The target is an ABM domain-containing protein from Bacillota, possibly a single domain of it.

Target sequence: MVTIAVRYRLKPGKREELLKFVMDNVVNTRKEKGNISYDQYPSMENEQDMFVFECWETEDDVNRHNSAPHFLEFAMKRKPMLESYTSTRYESKVIRTHHGMPSWQDQDPNDTTFADLNLDKK

Starting nanobody, numbered sequentially along the chain: EVQLVESGGGLVQTGGSLRLSCTASGSISRFLGMGWYRQVPGTQYELVAGILNNGNTVYEDSVKGRFTISRDNAKNTLYLQMNSLKPEDTGMYYCAGLSRRPDDFSWGQGTQVTVSS

Folding the sequences together gives this model.
């Protein structure tokens, strides 16, 4: 599995304009073969900062994505808005996925999440 | 290292036409997409028109129906046909190519387009 973290900074005042066209790339990327997830977030701390979190089955899937029309169009539109861009690629493996409420909040006592803890029940 | 050289800019009156050319020193087939960007001095540049290697095109709203981007791979040349020019189209026009690496753009030096009232 390949995980990619992208951090980019926009020129001042460009975030509202970028948000008008970002979702076309996100929605179409999620339809690509080998895409596990693809999420893009504006920073709460800085109006210029954007974060993208991507998970892919293989590096070939990522290479295909980098040639996809929806990504290329997004990249060409974003280019004049960029101040900086950093992409970090990880070879990754899922250790655990938890669904439901965080452990520090009240949990539904009927939540079966703990069934995966191998509490021997027969 | 592919070099891009723009030509075809100049002074033209409102309503006139220009054809910009961008000639590459090597094969433009290495680019996944190519485009024209423009800038008024002291402002940020913007995408005017783009063409992907599958033939799909993108246009800024203000130029749709007036500008046509095209590519000739055999001549390693990108074109922008600019019709019905307006004073707002005045600026420095840059040719750019997007390579296979993300955010890896090659740029020309630009050609000036000036549209007089």
């Amino acid at each position: 599995m390949v995980t990619i973290a992208v951090r980019y900074r926009l020129k001042p005042g460009k975030r509202e304009e970028l948000l008008k066209f970002v979702m076309d790339n996100v929605v179409n990327t999620r339809k690509e073969k080998g895409n596990i997830s693809y999420d893009q977030y504006p920073s709460m701390e800085n109006e210029q900062d954007m974060f993208v979190f991507e998970c892919w089955e293989t590096e070939d899937d990522v290479n295909r994505h980098n040639s996809a029309p929806h990504f290329l169009e997004f990249a060409m539109k974003r280019k004049p808005m960029l101040e900086s861009y950093t992409s970090t690629r990880y070879e990754s493996k899922v250790i655990r996925t938890h669904h439901g409420m965080p452990s520090w909040q009240d949990q539904d006592p009927n939540d079966t999440t703990f069934a995966d803890l191998n509490l021997d029940k027969k | 290292e592919v070099q891009l050289v723009e030509s075809g800019g100049g002074l033209v009156q409102t309503g006139g036409s220009l054809r910009l050319s961008c000639t590459a020193s090597g094969s433009i087939s290495r680019f996944l997409g190519m485009g024209w960007y423009r800038q008024v001095p002291g402002t940020q540049y913007e995408l005017v028109a783009g063409i992907l290697n599958n033939g799909n095109t993108v246009y800024e709203d203000s130029v749709k129906g007036r500008f046509t981007i095209s590519r000739d791979n055999a001549k390693n040349t990108l074109y922008l046909q600019m019709n019905s020019l307006k004073p707002e189209d005045t600026g420095m026009y840059y040719c750019a190519g997007l390579s296979r690496r993300p955010d890896d753009f090659s740029w020309g030096q630009g050609t000036q387009v000036t549209v007089s009232s």

The structures and binding effects below are computed, so they are plausible estimates rather than measurements.

## Candidate 1: L52W and D103L

Following L52W in the binder's CDR2 and D103L in CDR3, the complex was predicted to be far less stable. L52 had rested against the target's P69 and L72, while D103 had formed a salt bridge with target K79. The variant could not be placed reliably. Tryptophan may have crowded the first site, and leucine could not pair with a charge at the second, but the two effects could not be separated. The starting design remained the template.

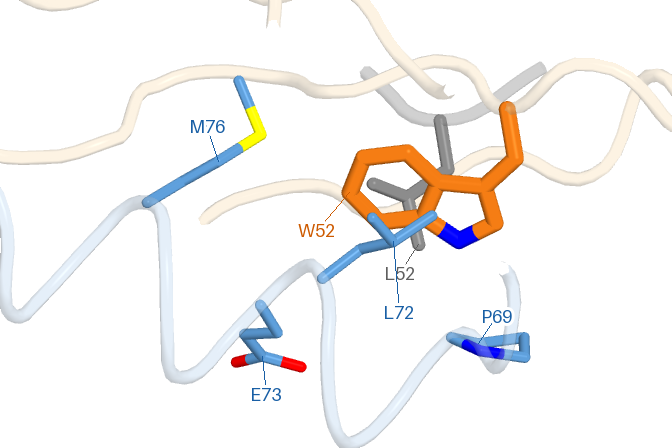
L52W beside target P69, L72, E73 and M76, with the old side chain gray, the new one orange and target residues blue. Each close-up shows one of several predicted models, with close polar atoms joined by dashes; a bond that most other predictions lack is treated as absent in the text.

## Candidate 2: M34W

The CDR1 variant M34W was predicted to bind more weakly than the template. Both methionine and tryptophan only grazed target M76, so the added bulk bought no new packing. Elsewhere, binder D103 and framework residue W107 both lost hold of target K79. This side chain usually points into a nanobody's core, so enlarging it may have disturbed the binding face indirectly.

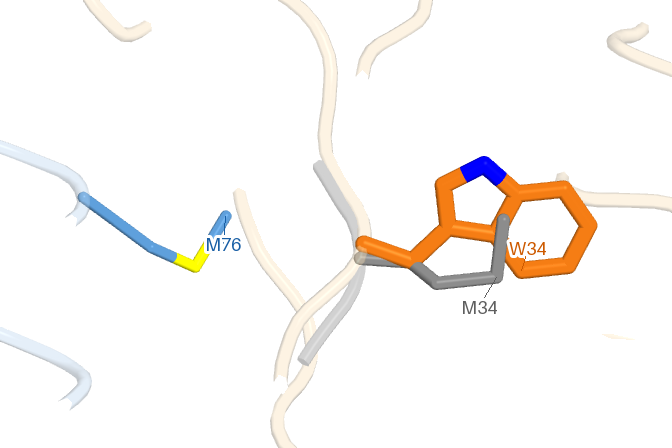
M34W with target M76.

## Candidate 3: L98Q and P102Y

Together, L98Q and P102Y in CDR3 probably brought a large loss in predicted affinity. L98 had brushed the target's L72, A75 and M76, and P102 had lightly touched its N66, F71 and Y85. No dependable binding position emerged for the variant. Glutamine may have been too polar for that nonpolar patch, or exchanging proline for tyrosine may have reshaped the loop.

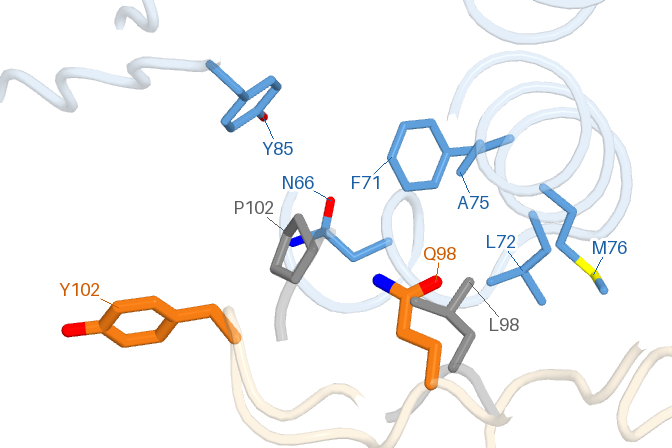
L98Q and P102Y laid onto the earlier design's pose, near target N66, F71, L72, A75, M76 and Y85.

## Candidate 4: G35I

With G35I in CDR1, the modelled complex became much less stable. The glycine had made only faint contact with target M76, and the isoleucine variant had no trustworthy pose. A likely explanation is that the absence of a side chain left room for the methionine, room that a branched residue would take away.

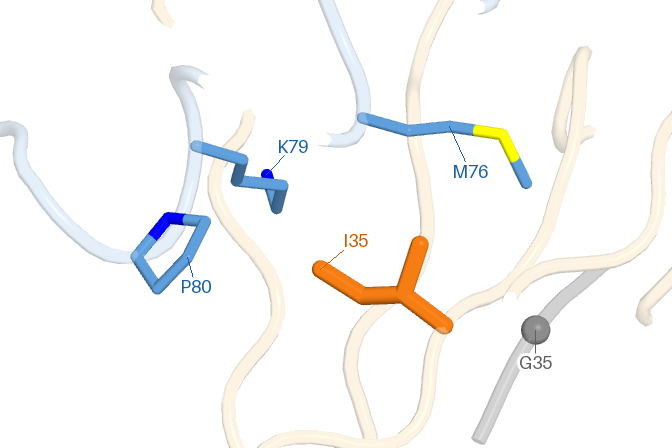
G35I near target M76, K79 and P80.

## Candidate 5: F105D

Compared with the template, the CDR3 variant F105D was expected to bind more weakly. The phenylalanine had lain against target M76 and K79. Aspartate formed a salt bridge with K79 instead, while binder D103 lost its own, and framework Q44 gained contact with target K14. In effect, the salt bridge moved and the aromatic packing disappeared, which probably explains the net loss.

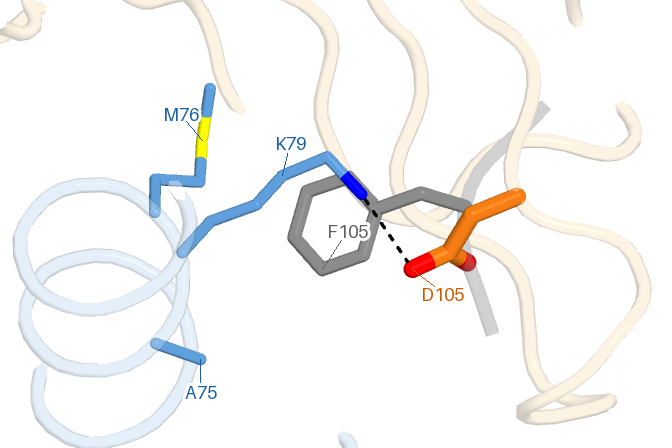
F105D near target A75, M76 and K79.

## Candidate 6: L52Y and N54S

The likely result of L52Y and N54S, both in CDR2, was a steep drop in computed affinity. L52 had covered target P69 and L72, and N54 had just reached P69. The variant's placement was uncertain. This second setback with an aromatic residue at binder position 52 hinted that leucine fitted better, although a companion change could have been responsible each time.

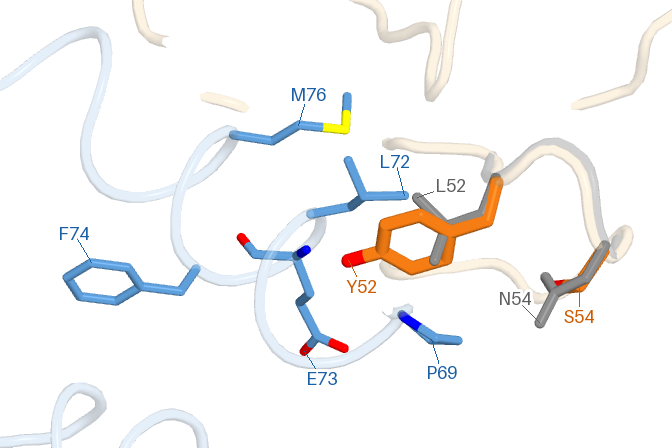
L52Y and N54S laid onto the earlier design's pose, near target P69, L72, E73, F74 and M76.

## Candidate 7: G35R and L98E

After G35R in CDR1 and L98E in CDR3, the complex was predicted to be far less stable. G35 had sat at the edge of target M76, and L98 had skimmed L72, A75 and M76 on the same helical surface. No convincing arrangement was found for the variant. Both changes brought charge to a nonpolar patch, where giving up water would be costly, and either might have been enough.

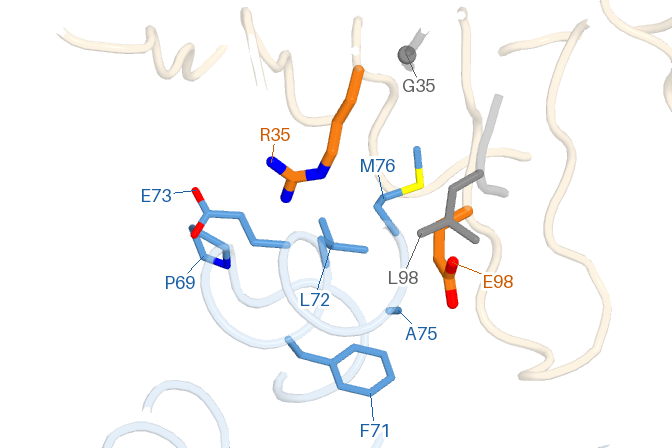
L98E and G35R near target P69, F71, L72, E73, A75 and M76.

## Candidate 8: L32I and F105L

The variant carrying L32I in CDR1 and F105L in CDR3 was modelled as a much weaker binder than the template. L32 had met target S67 and L72, and F105 had met M76 and K79, but the new contacts could not be established. Both replacements were hydrophobic, which suggested that shape mattered too. Isoleucine branches closer to the backbone, and leucine lacks phenylalanine's flat face.

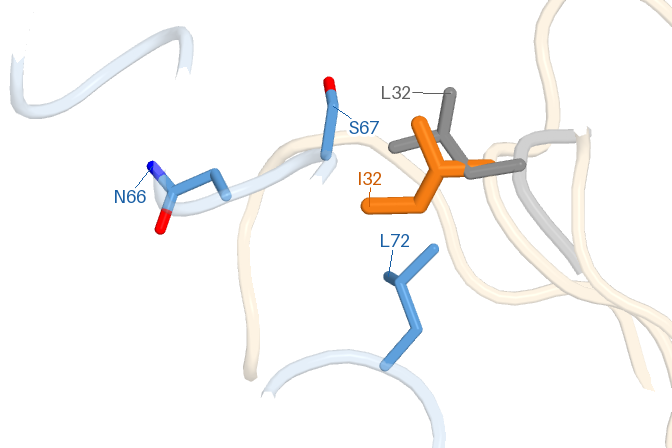
L32I near target N66, S67 and L72.

## Candidate 9: F105Y

On its own, F105Y in CDR3 most likely meant a large loss in predicted affinity. The template's ring had leaned on target M76 and K79, yet adding a hydroxyl left the variant without a credible pose. That group may have been buried with no hydrogen-bond partner, though the contacts did not explain so large an effect.

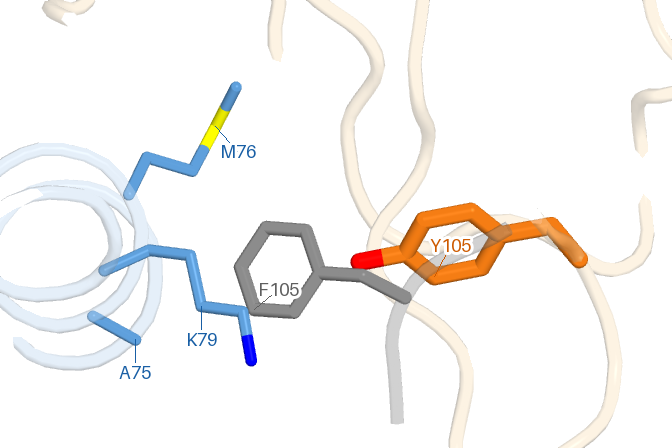
F105Y laid onto the earlier design's pose, near target A75, M76 and K79.

## Candidate 10: F105Q

Following F105Q, the computed complex was again far less stable. No reliable interface took the place of the phenylalanine's contacts with target M76 and K79. Methionine and the hydrocarbon stem of lysine both pack well against aromatic rings. A flexible, polar glutamine presumably offered neither that surface nor the charge that had let aspartate pair with K79.

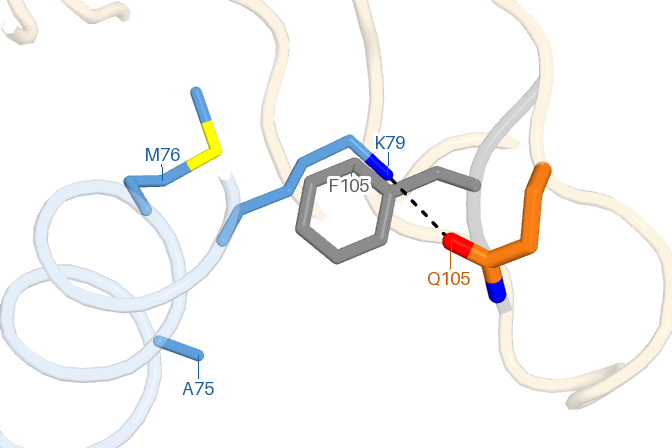
F105Q near target A75, M76 and K79.

## Candidate 11: L52A and V58P

Against the template, the CDR2 variant with L52A and V58P was predicted to bind far more weakly. L52 had contacted target P69 and L72, and V58 had rested on E73. How the variant would sit was unclear. Alanine may have left a gap, while proline, which constrains the backbone and lacks an amide hydrogen, may have distorted the binder's strand.

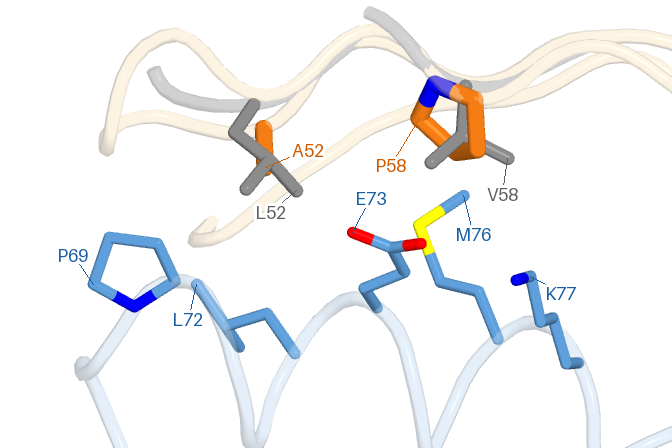
L52A and V58P laid onto the earlier design's pose, near target P69, L72, E73, M76 and K77.

## Candidate 12: R100V

For R100V in CDR3, the prediction pointed to a loss in affinity. Arginine had glanced off target N66 and S67, whereas valine made no consistent contact. Binder Q44 gained contact with target K14, and binder L98 settled against A75, but the salt bridge from D103 to target K79 disappeared. The arginine may have helped position the loop despite touching the target so lightly.

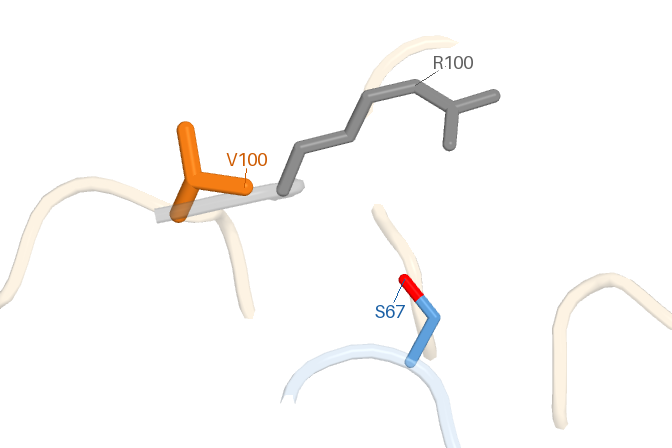
R100V with target S67.

## Candidate 13: L98E

With L98E alone in CDR3, the complex was expected to be much less stable. The leucine's light contacts with target L72, A75 and M76 gave way to an unresolved pose, probably because a carboxylate was poorly suited to those nonpolar neighbors. This change could therefore have accounted for the result of candidate 7, leaving the effect of G35R unknown. The template was still the starting design.

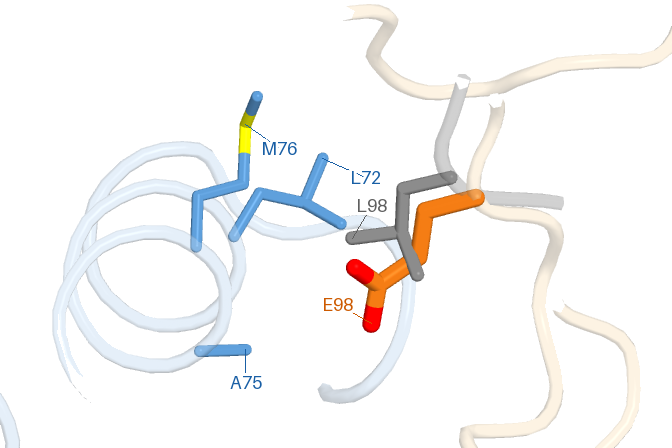
L98E near target L72, A75 and M76.

## Candidate 14: F105W

The CDR3 variant F105W was predicted to bind more tightly than the template. Tryptophan kept the phenylalanine's contacts with target M76 and K79 and extended them to A75. Its broad indole ring apparently covered more of the helix, in a way that the earlier replacements here could not. F105W was carried forward into a new template.

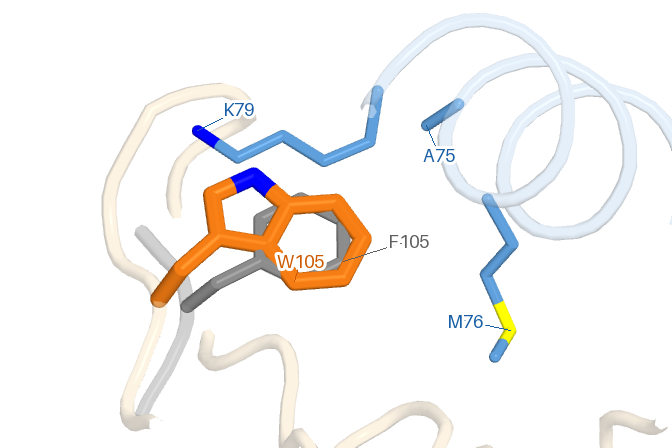
F105W near target A75, M76 and K79.

## Candidate 15: P102W

P102W in CDR3 probably made no real difference to predicted affinity. In the current template, proline lay against target F71, while tryptophan contacted target R89 instead. An indole can stack well with arginine, but here one contact seemed simply to replace another. The template kept its proline.

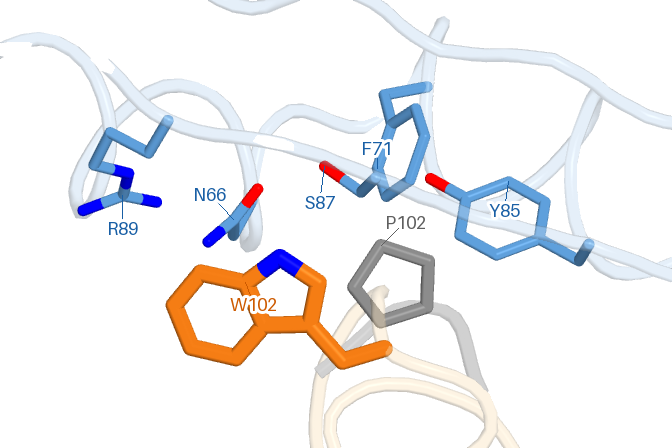
P102W near target N66, F71, Y85, S87 and R89.

## Candidate 16: G33A

Following G33A in CDR1, the modelled complex was more stable. Glycine had scarcely reached target M76, whereas alanine packed against it. The added methyl group probably filled a small gap, and may also have steadied the backbone. Unlike the bulky isoleucine tried at binder position 35, this small addition appeared to fit. G33A joined F105W in the template.

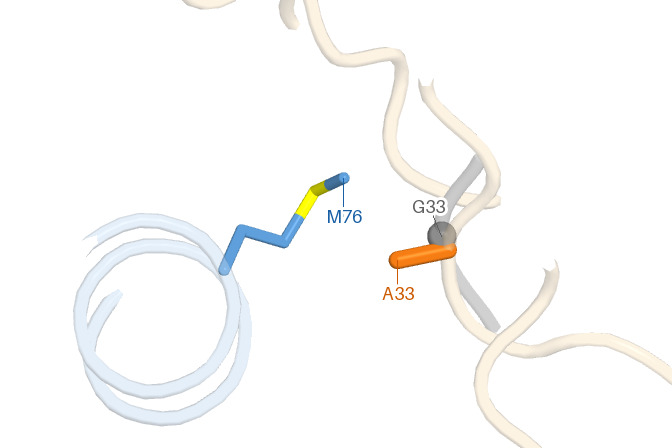
G33A with target M76.

## Candidate 17: L32V and V58L

The variant combining L32V in CDR1 with V58L in CDR2 was expected to bind more tightly than the template. V32 gave up target S67 but kept L72, which binder A33 now touched as well. L58 retained the contact with target E73 and also reached M76 and K77. The shorter residue may have let CDR1 nestle closer while the longer one covered more helix, but neither could be credited alone. Both entered the template.

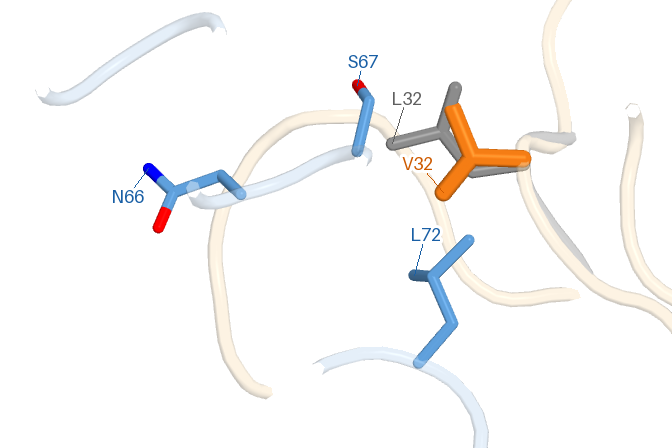
L32V near target N66, S67 and L72.

## Candidate 18: V32L and P102T

V32L in CDR1 with P102T in CDR3 probably lowered the computed affinity. The restored leucine regained target S67, but binder A33 lost L72. Threonine traded the proline's contact in this template, target N66, for packing with F71 and a hydrogen bond to Y85. Binder W105 also recovered contact with target A75, while D103 lost both its salt bridge to target K79 and its contact with Y85. The losses apparently outweighed the gains, though either change could have been at fault, and neither was kept.

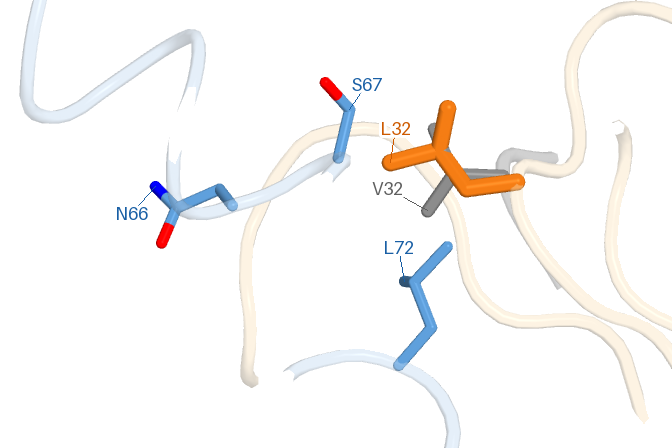
V32L near target N66, S67 and L72.

## The final design

The best design was candidate 17, carrying L32V, G33A, V58L and F105W. It was predicted to bind far better than the starting nanobody, with a confidently modelled interface.

Final sequence: EVQLVESGGGLVQTGGSLRLSCTASGSISRFVAMGWYRQVPGTQYELVAGILNNGNTLYEDSVKGRFTISRDNAKNTLYLQMNSLKPEDTGMYYCAGLSRRPDDWSWGQGTQVTVSS

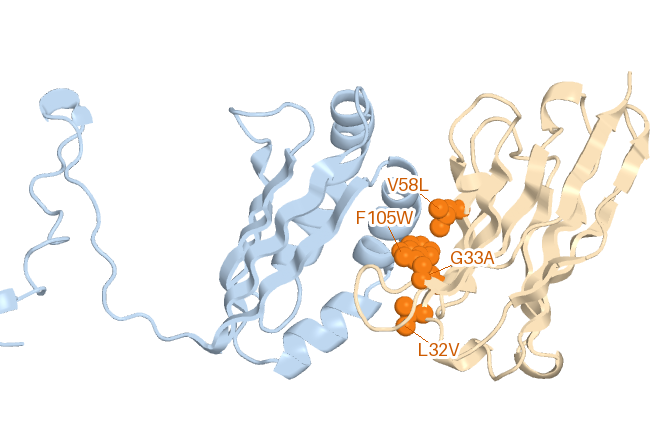
The whole final complex, with the target pale blue, the binder pale orange and side chains that differ from the start as orange spheres.

## What this target wants

The predictions favored close nonpolar packing along the target's helical surface from P69 to P80, centered on M76. Around that methionine, the binder did best with a small alanine at 33, leucines at 47 and 58, and tryptophan at 105. Binder V32, A33 and L52 covered target L72, with L52 also reaching P69. In the framework, Y37 and Y45 hydrogen-bonded to the backbone of target M76 and K79 respectively, and both lay against P80.

Target K79 appeared to want both an acidic partner, binder D103, and aromatic neighbors, W105 and W107. The D103 salt bridge was missing from every lower-ranked variant that still had a clear pose. At the margins, binder Q44 touched target K11, and position 102 tolerated tryptophan as well as proline.

The predictions argued against bulk at binder positions 34 and 35, negative charge at 98, replacing R100 with valine, and aspartate, glutamine or tyrosine at 105. They also leaned toward keeping L52, although it was only ever changed alongside another residue. Overall, they favored modest adjustments in hydrophobic size that filled space around target L72 and M76 while preserving the salt bridge to K79.